The target is a bacterial OmpR/PhoB-type domain-containing protein.

Target sequence: MNGLVIDKGRHRVTLHGLELQLTMTEFGILTLLAEKQGWVFSRQQIIDAVRGYDFLVTPRAVDVQIFGLRKKLGDFGTMIETVRGMGYRFKSQEEGNDSL

Starting nanobody, numbered sequentially along the chain: QVQLVESGGGLVQAGGSLKVSCAASGRTISFYAMAWFRQAPGKEREFVSGIDIDGDTDYADSVKGRFTISRDNTKNTVSLQMDSLKPEDTAVYYCAAEIAGAGDSWDPEDIDYWGQGTQVTVSS

Predicted structure:
Amino acid sequence: MNGLVIDKGRHRVTLHGLELQLTMTEFGILTLLAEKQGWVFSRQQIIDAVRGYDFLVTPRAVDVQIFGLRKKLGDFGTMIETVRGMGYRFKSQEEGNDSL
Amino acid sequence: QVQLVESGGGLVQAGGSLKVSCAASGRTISFYAMAWFRQAPGKEREFVSGIDIDGDTDYADSVKGRFTISRDNTKNTVSLQMDSLKPEDTAVYYCAAEIAGAGDSWDPEDIDYWGQGTQVTVSS
Repeated sequence: MNGLVIDKGRHRVTLHGLELQLTMTEFGILTLLAEKQGWVFSRQQIIDAVRGYDFLVTPRAVDVQIFGLRKKLGDFGTMIETVRGMGYRFKSQEEGNDSL
Repeated sequence: QVQLVESGGGLVQAGGSLKVSCAASGRTISFYAMAWFRQAPGKEREFVSGIDIDGDTDYADSVKGRFTISRDNTKNTVSLQMDSLKPEDTAVYYCAAEIAGAGDSWDPEDIDYWGQGTQVTVSS
């Protein structure tokens, strides 16, 4: 069990039972990546998928959002992997206990 | 805001070894990709080595097998162990920090913070 629980219906993420305060954009990125674990999403694909109130306009803005998201995820920040020259992915897990 | 301060530069004979270190302050480097660049007189700043937040390393072809990058997030430092030094390694060595990004490998235009540099001189 990873201790990270993503509740899409309630737009809530908990880490080890404690609620994380994610922005709409951060939540969107996390859910996108976690739904297709191991899949590399380009920065443009992330921009296209996570259009909301926190508008992403450049590939660099995605990098800034990932930085903030990793910081909030604490020890789980390394579950979001950078694939240089290609994009980002959520680390593949052999078995998950996520409520995704 | 991250501030980067390099140390450990100096004069060394060809074939020798030198370790340069970079101390970061202001923020932890745990969520930054860290790198070393160098600039010789009359040349453009070039990538030497990088280390991502997960510990994956990368090296310029000219230094592979001779240089070793490492990071210590507890001490908030990154280091470059330079062995088998050659006169062509003479340069100012810059510590660099980048918010982890998916751009092309170690582009200097993507670096968010630079140190002031430390001189490494390798004599014949």

All structures and effects on binding described here are computed predictions, not measurements.

The first candidate carries G101L, A102V and S105T in CDR3. Nanobody A102 rests against target R43, G87 and Y88 and hydrogen-bonds through its backbone to D63, G85 and Y88, while G101 and S105 only graze the target. The set is predicted to weaken binding, so the starting design remains the current lead. No reliable pose emerges to show why.

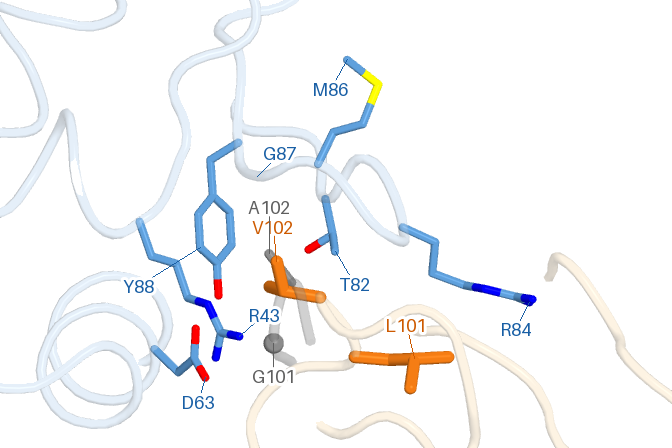
A102V and G101L near target R43, D63 and Y88, with old side chains in gray, new ones in orange and target residues in blue. Dashes in these pictures mark polar contacts in a single prediction; the text goes by what most predictions agree on, which may be fewer bonds.

Next come Y32L, G101S and S105P. In CDR1, Y32 lies against target F67, whereas the two CDR3 residues make only glancing contact. Predicted binding diminishes, and the complex cannot be modelled with confidence. Losing an aromatic partner for F67 may contribute, as may constraining CDR3 at position 105.

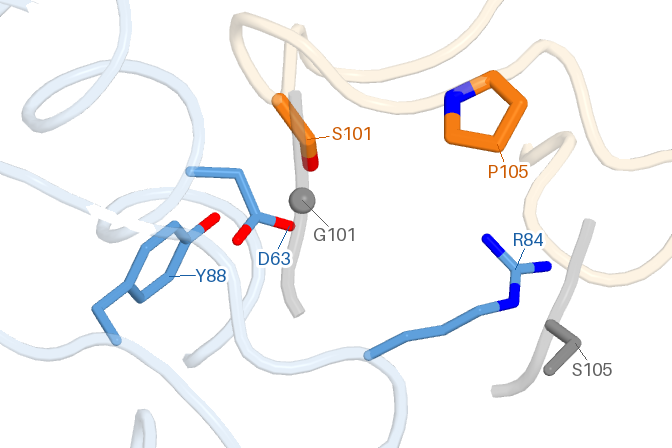
G101S and S105P beside target D63, R84 and Y88.

Y32R, D104T and D110Y replace the same tyrosine and two CDR3 aspartates, D104 skimming target R84 and G85, and D110 skimming R60. This candidate is predicted to diminish binding. Its contacts are uncertain, but adding a positive charge while removing two negative ones probably suits this arginine-rich surface poorly.

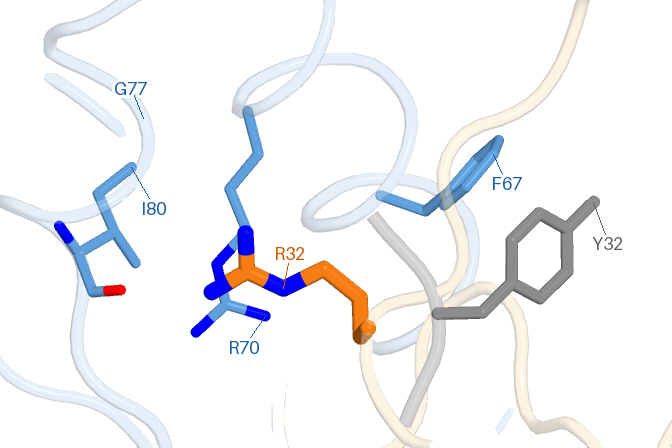
Y32R laid onto the earlier design's pose, near target F67, R70, G77 and I80.

Another candidate combines S30R, A100P, G101D and D104E. Nanobody S30 has no steady partner, the A100 backbone hydrogen-bonds to target Y88, and G101 and D104 brush the area around target R84. The combination is predicted to boost binding greatly, and all four substitutions pass into the current lead.

The new R30 meets target G74 and forms a salt bridge with D75. Nanobody D101 bridges target R43 and R60 and makes a backbone hydrogen bond to R84, although it sits near the like-charged D63. P100 keeps the bond to Y88, E104 stays peripheral, and nanobody I99 and A102 gain backbone bonds to target R60 and M86, respectively. Better charge pairing and a proline-stiffened loop are plausible causes, but no single substitution can take the credit.

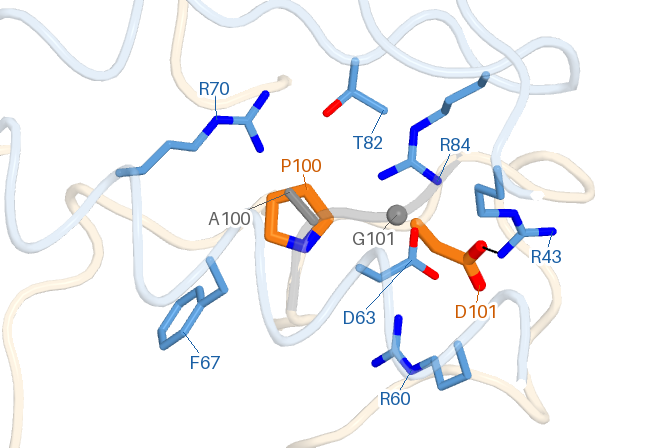
A100P and G101D among target R43, R60, D63, F67 and R84.

F31L, I53N and D101M alter all three loops. Nanobody F31 contacts target F67, R70, K71 and G74, I53 leans on R70, and D101 holds its two salt bridges. Binding is predicted to weaken sharply. L31 reaches only target F67 and K71, N53 hardly meets R70, and M101 lies against R60 and D63 with no charge to offer. Nanobody R30 also loses its bridge to D75. Thinner packing and lost charge pairs probably add up.

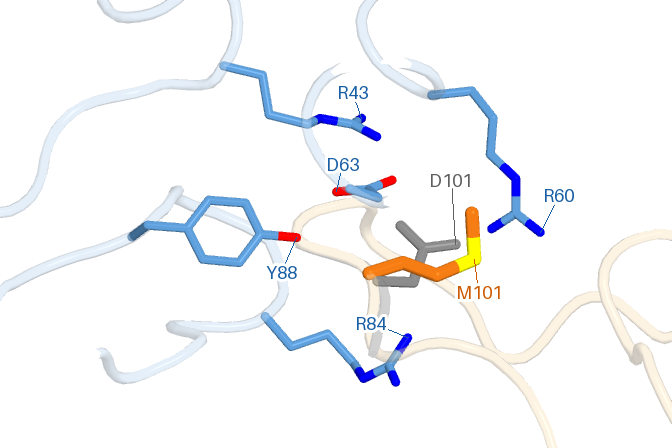
D101M with target R43, R60, D63, R84 and Y88.

F31Y, P100I and G103S change that same phenylalanine, the proline bonded to target Y88, and a glycine whose backbone pairs with target G85. They are predicted to diminish binding greatly, and no dependable pose results. The CDR3 turn may need a glycine at 103, though the other substitutions could matter as much.

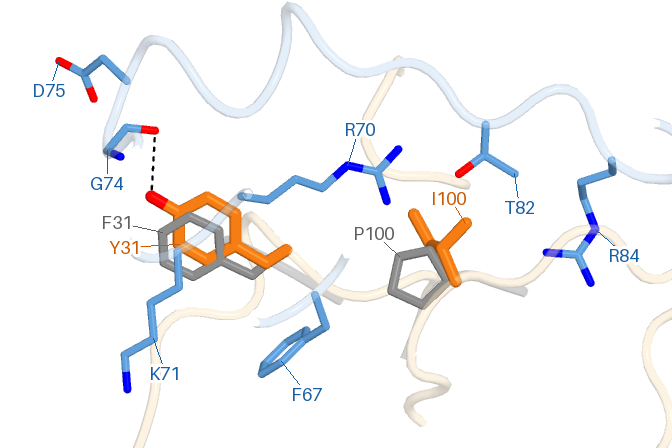
P100I and F31Y near target F67, R70, K71 and R84.

In the candidate with A33Y, D52A, A102S and W106A, three of the original residues face target R84: A33 grazes it, D52 forms a salt bridge and W106 presses against it. A102 sits by target R43, G87 and Y88. Predicted binding weakens markedly. S102 keeps that packing and adds a hydrogen bond to R43, but A52 loses the bridge, and Y33 and A106 scarcely reach R84. Stripping R84 of partners is the likely cost.

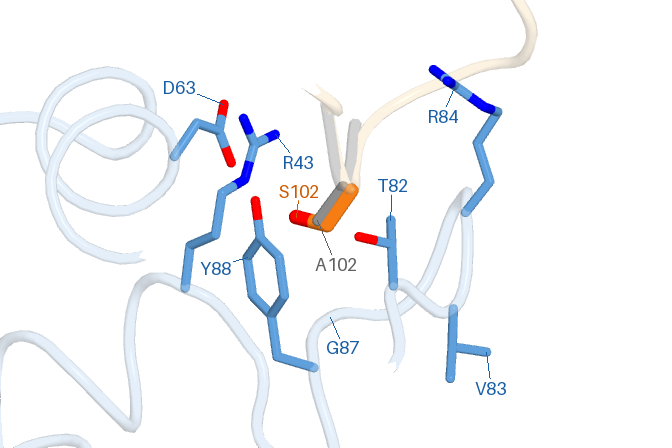
A102S among target R43, D63, R84, G87 and Y88.

D54W, D101W and G103F introduce three aromatic rings. Beforehand, nanobody D54 lies near the like-charged target E81, D101 pairs with R43 and R60, and G103 bonds to the G85 backbone. The trio is predicted to diminish binding severely. No trustworthy arrangement is found; lost salt bridges and crowding in CDR3 could outweigh any relief of repulsion.

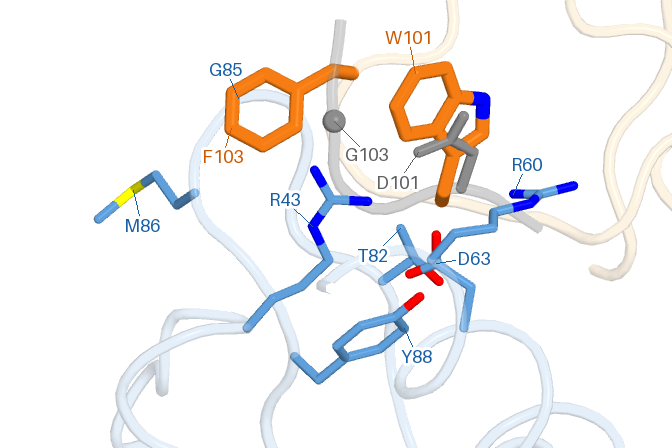
D101W and G103F beside target R43, R60, G85 and M86.

The next substitutions are F31Y, P100A, D101Y and A102L. They affect the CDR1 contact around target F67 and the CDR3 stretch that engages target R43, R60 and Y88. Modelled binding weakens greatly, and the new contacts cannot be assigned. Removing the charge at 101 along with the neighbouring proline may unsettle the loop.

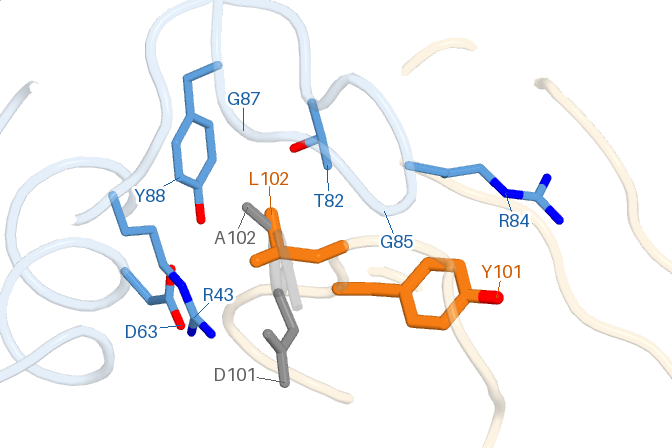
A102L and D101Y near target R43, D63, G85 and Y88.

R27K, F31L and I99L each preserve the general character of the side chain. Nanobody R27 sits near the similarly charged target K71, F31 covers F67 and its neighbours, and I99 touches R60 and F67, with a backbone bond to R60. Together they are predicted to weaken binding substantially. The pose is unresolved, but the result suggests that shape matters around F67 as well as hydrophobicity.

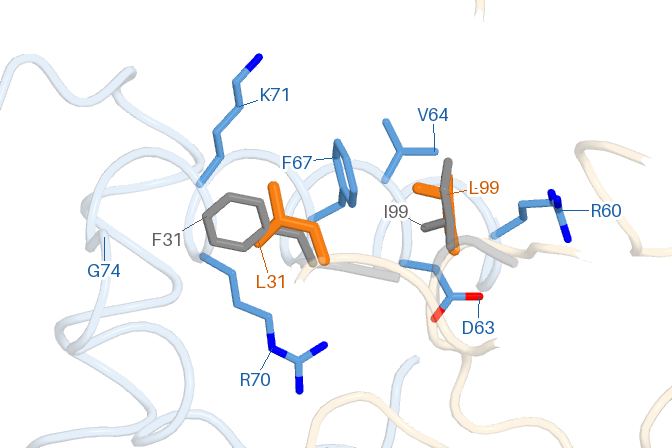
F31L and I99L with target R60, V64, F67, R70 and K71.

I53V, P100A, S105D and D112L follow. In the current lead, I53 contacts target R70, P100 bonds to Y88, S105 rests on R84, and D112 forms a salt bridge with R60. Predicted binding diminishes steeply. V53 and A100 preserve their contacts, but D105 only skims R84, L112 has no steady partner, and nanobody I99 loses its backbone bond to R60. A looser hold on target R60 is one likely cause.

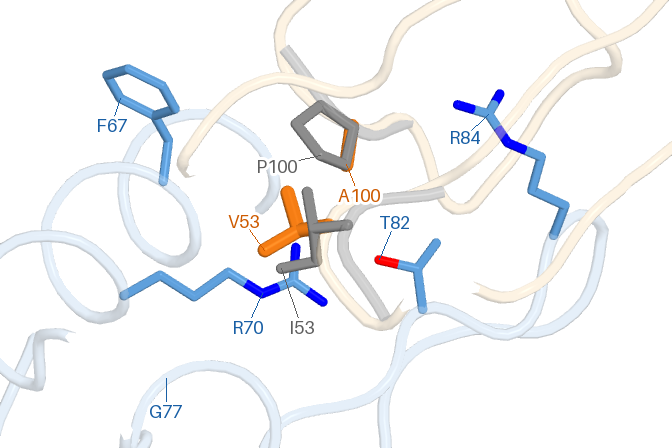
P100A and I53V near target F67, R70, T82 and R84.

R30N, D101S and D112G neutralize three nanobody residues that form salt bridges: R30 with target D75, D101 with R43 and R60, and D112 with R60. The candidate is predicted to weaken binding. S101 hydrogen-bonds to target D63, but N30 and G112 make no lasting contact, and CDR3 loses backbone bonds to target Y88 and M86. The new bond apparently cannot make up for these losses.

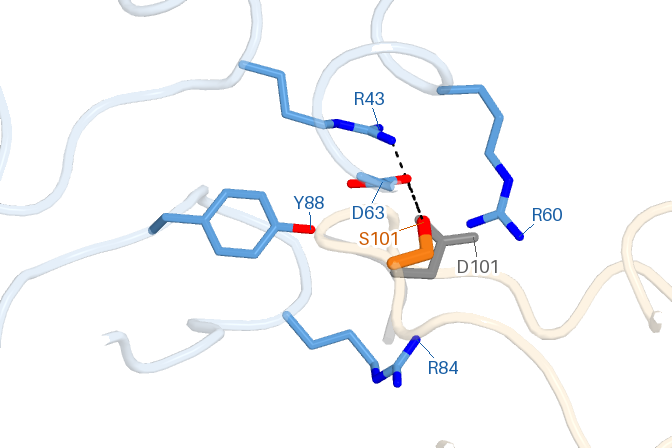
D101S beside target R43, R60 and D63.

F31Y, D101Y and A102L are then tried with P100 retained. The original residues contact the target's F67 patch, its R43 and R60 pair, and its G85 to Y88 segment, respectively. Binding is predicted to diminish greatly, with no reliable pose. Keeping the proline is evidently not enough, but which substitution does the harm is unclear.

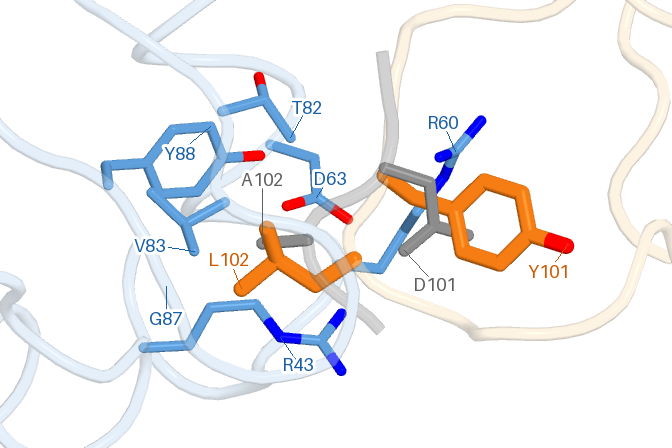
A102L and D101Y among target R43, R60, D63, G87 and Y88.

I99F, D101E, S105V and D110W all fall in CDR3. I99 lies against target R60 and F67, D101 bridges R43 and R60, S105 meets R84, and D110 lightly brushes R60. This set is predicted to weaken binding sharply, and its geometry is uncertain. Since E101 is still acidic, a negative charge there does not by itself secure the interface; the added bulk may disturb the loop's fit.

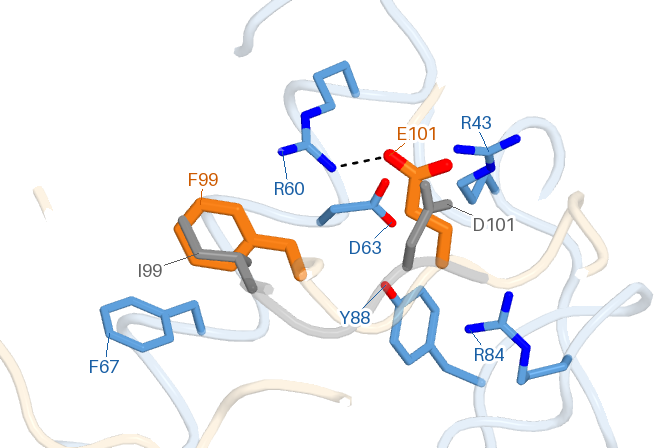
D101E and I99F with target R43, R60, D63 and F67.

Another candidate brings together I53Y, I99V and A102L. Nanobody I53 touches target R70, I99 spans R60 and F67, and A102 nestles against R43, G87 and Y88. The substitutions are predicted to strengthen binding, and this design becomes the current lead.

Y53 keeps the R70 contact, extends to target T78 and hydrogen-bonds to the backbone of G77 and T78. The smaller V99 adds target V64, while L102 spreads across R43 and G85 through Y88, retaining the backbone bond to G85. Nanobody D58 replaces E98 in a salt bridge with target R84, and the P100 backbone bond moves from target Y88 to R60. Broader packing and the tyrosine's hydrogen bonds probably contribute. A102L also appears in two rejected candidates, so its own effect remains unknown.

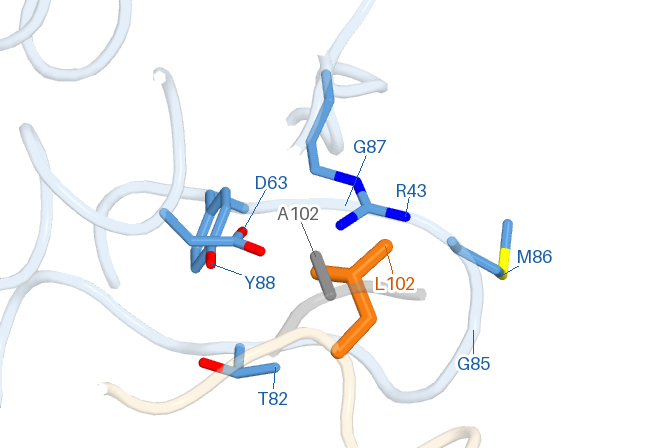
A102L beside target R43, G85, M86, G87 and Y88.

Y53L, V99L and D110G are made on this new background. Y53 engages target R70, G77 and T78, V99 contacts R60, V64 and F67, and D110 just reaches R60. Predicted binding diminishes greatly, and the nanobody cannot be placed with confidence. Leucine lacks the tyrosine's hydroxyl at 53, and at 99 it may fit less well than a β-branched side chain.

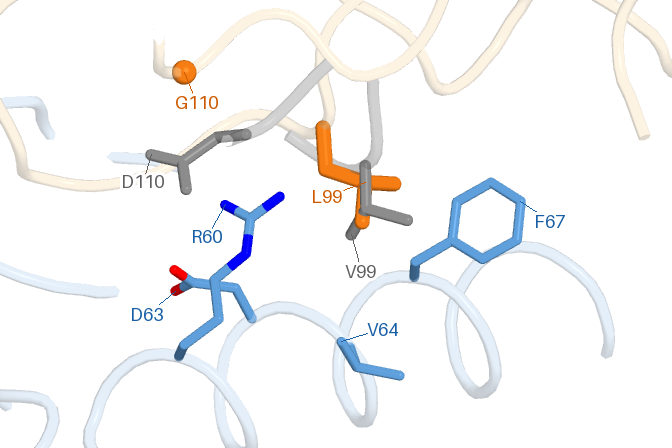
V99L and D110G near target R60, D63, V64 and F67.

F31Y, Y53I, G103A and E104D make up a further candidate. F31 lies on target F67, R70 and K71, and Y53 on R70 and T78. The G103 backbone bonds to target R84, while E104 now forms a salt bridge with R43 and touches G85. The changes are predicted to weaken binding greatly. No dependable pose explains this, though losing the Y53 hydrogen bonds or shortening the acid at 104 could contribute.

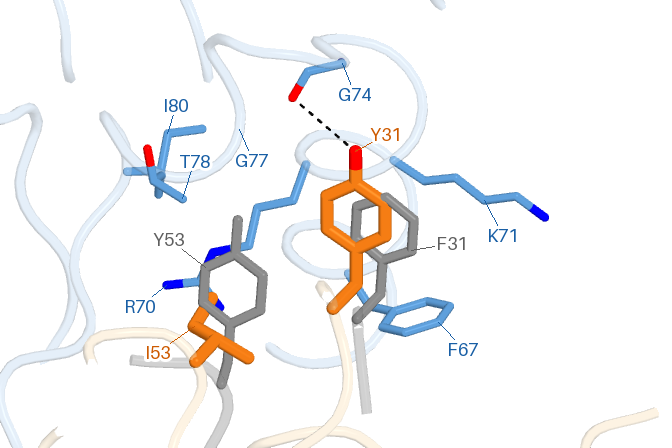
F31Y and Y53I with target F67, R70, K71, G77 and T78.

The best design overall carries S30R, I53Y, I99V, A100P, G101D, A102L and D104E, which together are predicted to boost binding greatly over the start.

Its sequence: QVQLVESGGGLVQAGGSLKVSCAASGRTIRFYAMAWFRQAPGKEREFVSGIDYDGDTDYADSVKGRFTISRDNTKNTVSLQMDSLKPEDTAVYYCAAEVPDLGESWDPEDIDYWGQGTQVTVSS

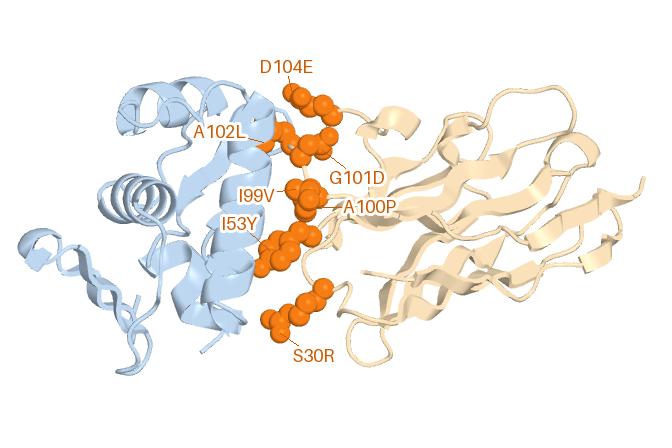
The whole final complex, with the target in pale blue, the nanobody in pale orange and side chains that differ from the start as orange spheres.

The predictions favor a binder that covers target F67 and R70 with aromatic side chains, here F31, Y32 and Y53, with Y53 also bonding to the target backbone. In CDR3 they favor a compact β-branched residue at 99, proline at 100, a hydrophobic residue such as leucine at 102 against target G85 to Y88, and glycine at 103. Complementary charges complete the confidently modelled interface: nanobody R30 pairs with target D75, D58 with R84, and E104 with R43. Aspartate also appears preferred at 101, although its earlier salt bridges are not evident in the final model.

The predictions argue against leucine or tyrosine at nanobody position 31, leucine or phenylalanine at 99, replacing D101 or G103, and taking acidic partners away from the target's arginines. Every candidate changes several residues at once, so these preferences are inferred from combinations.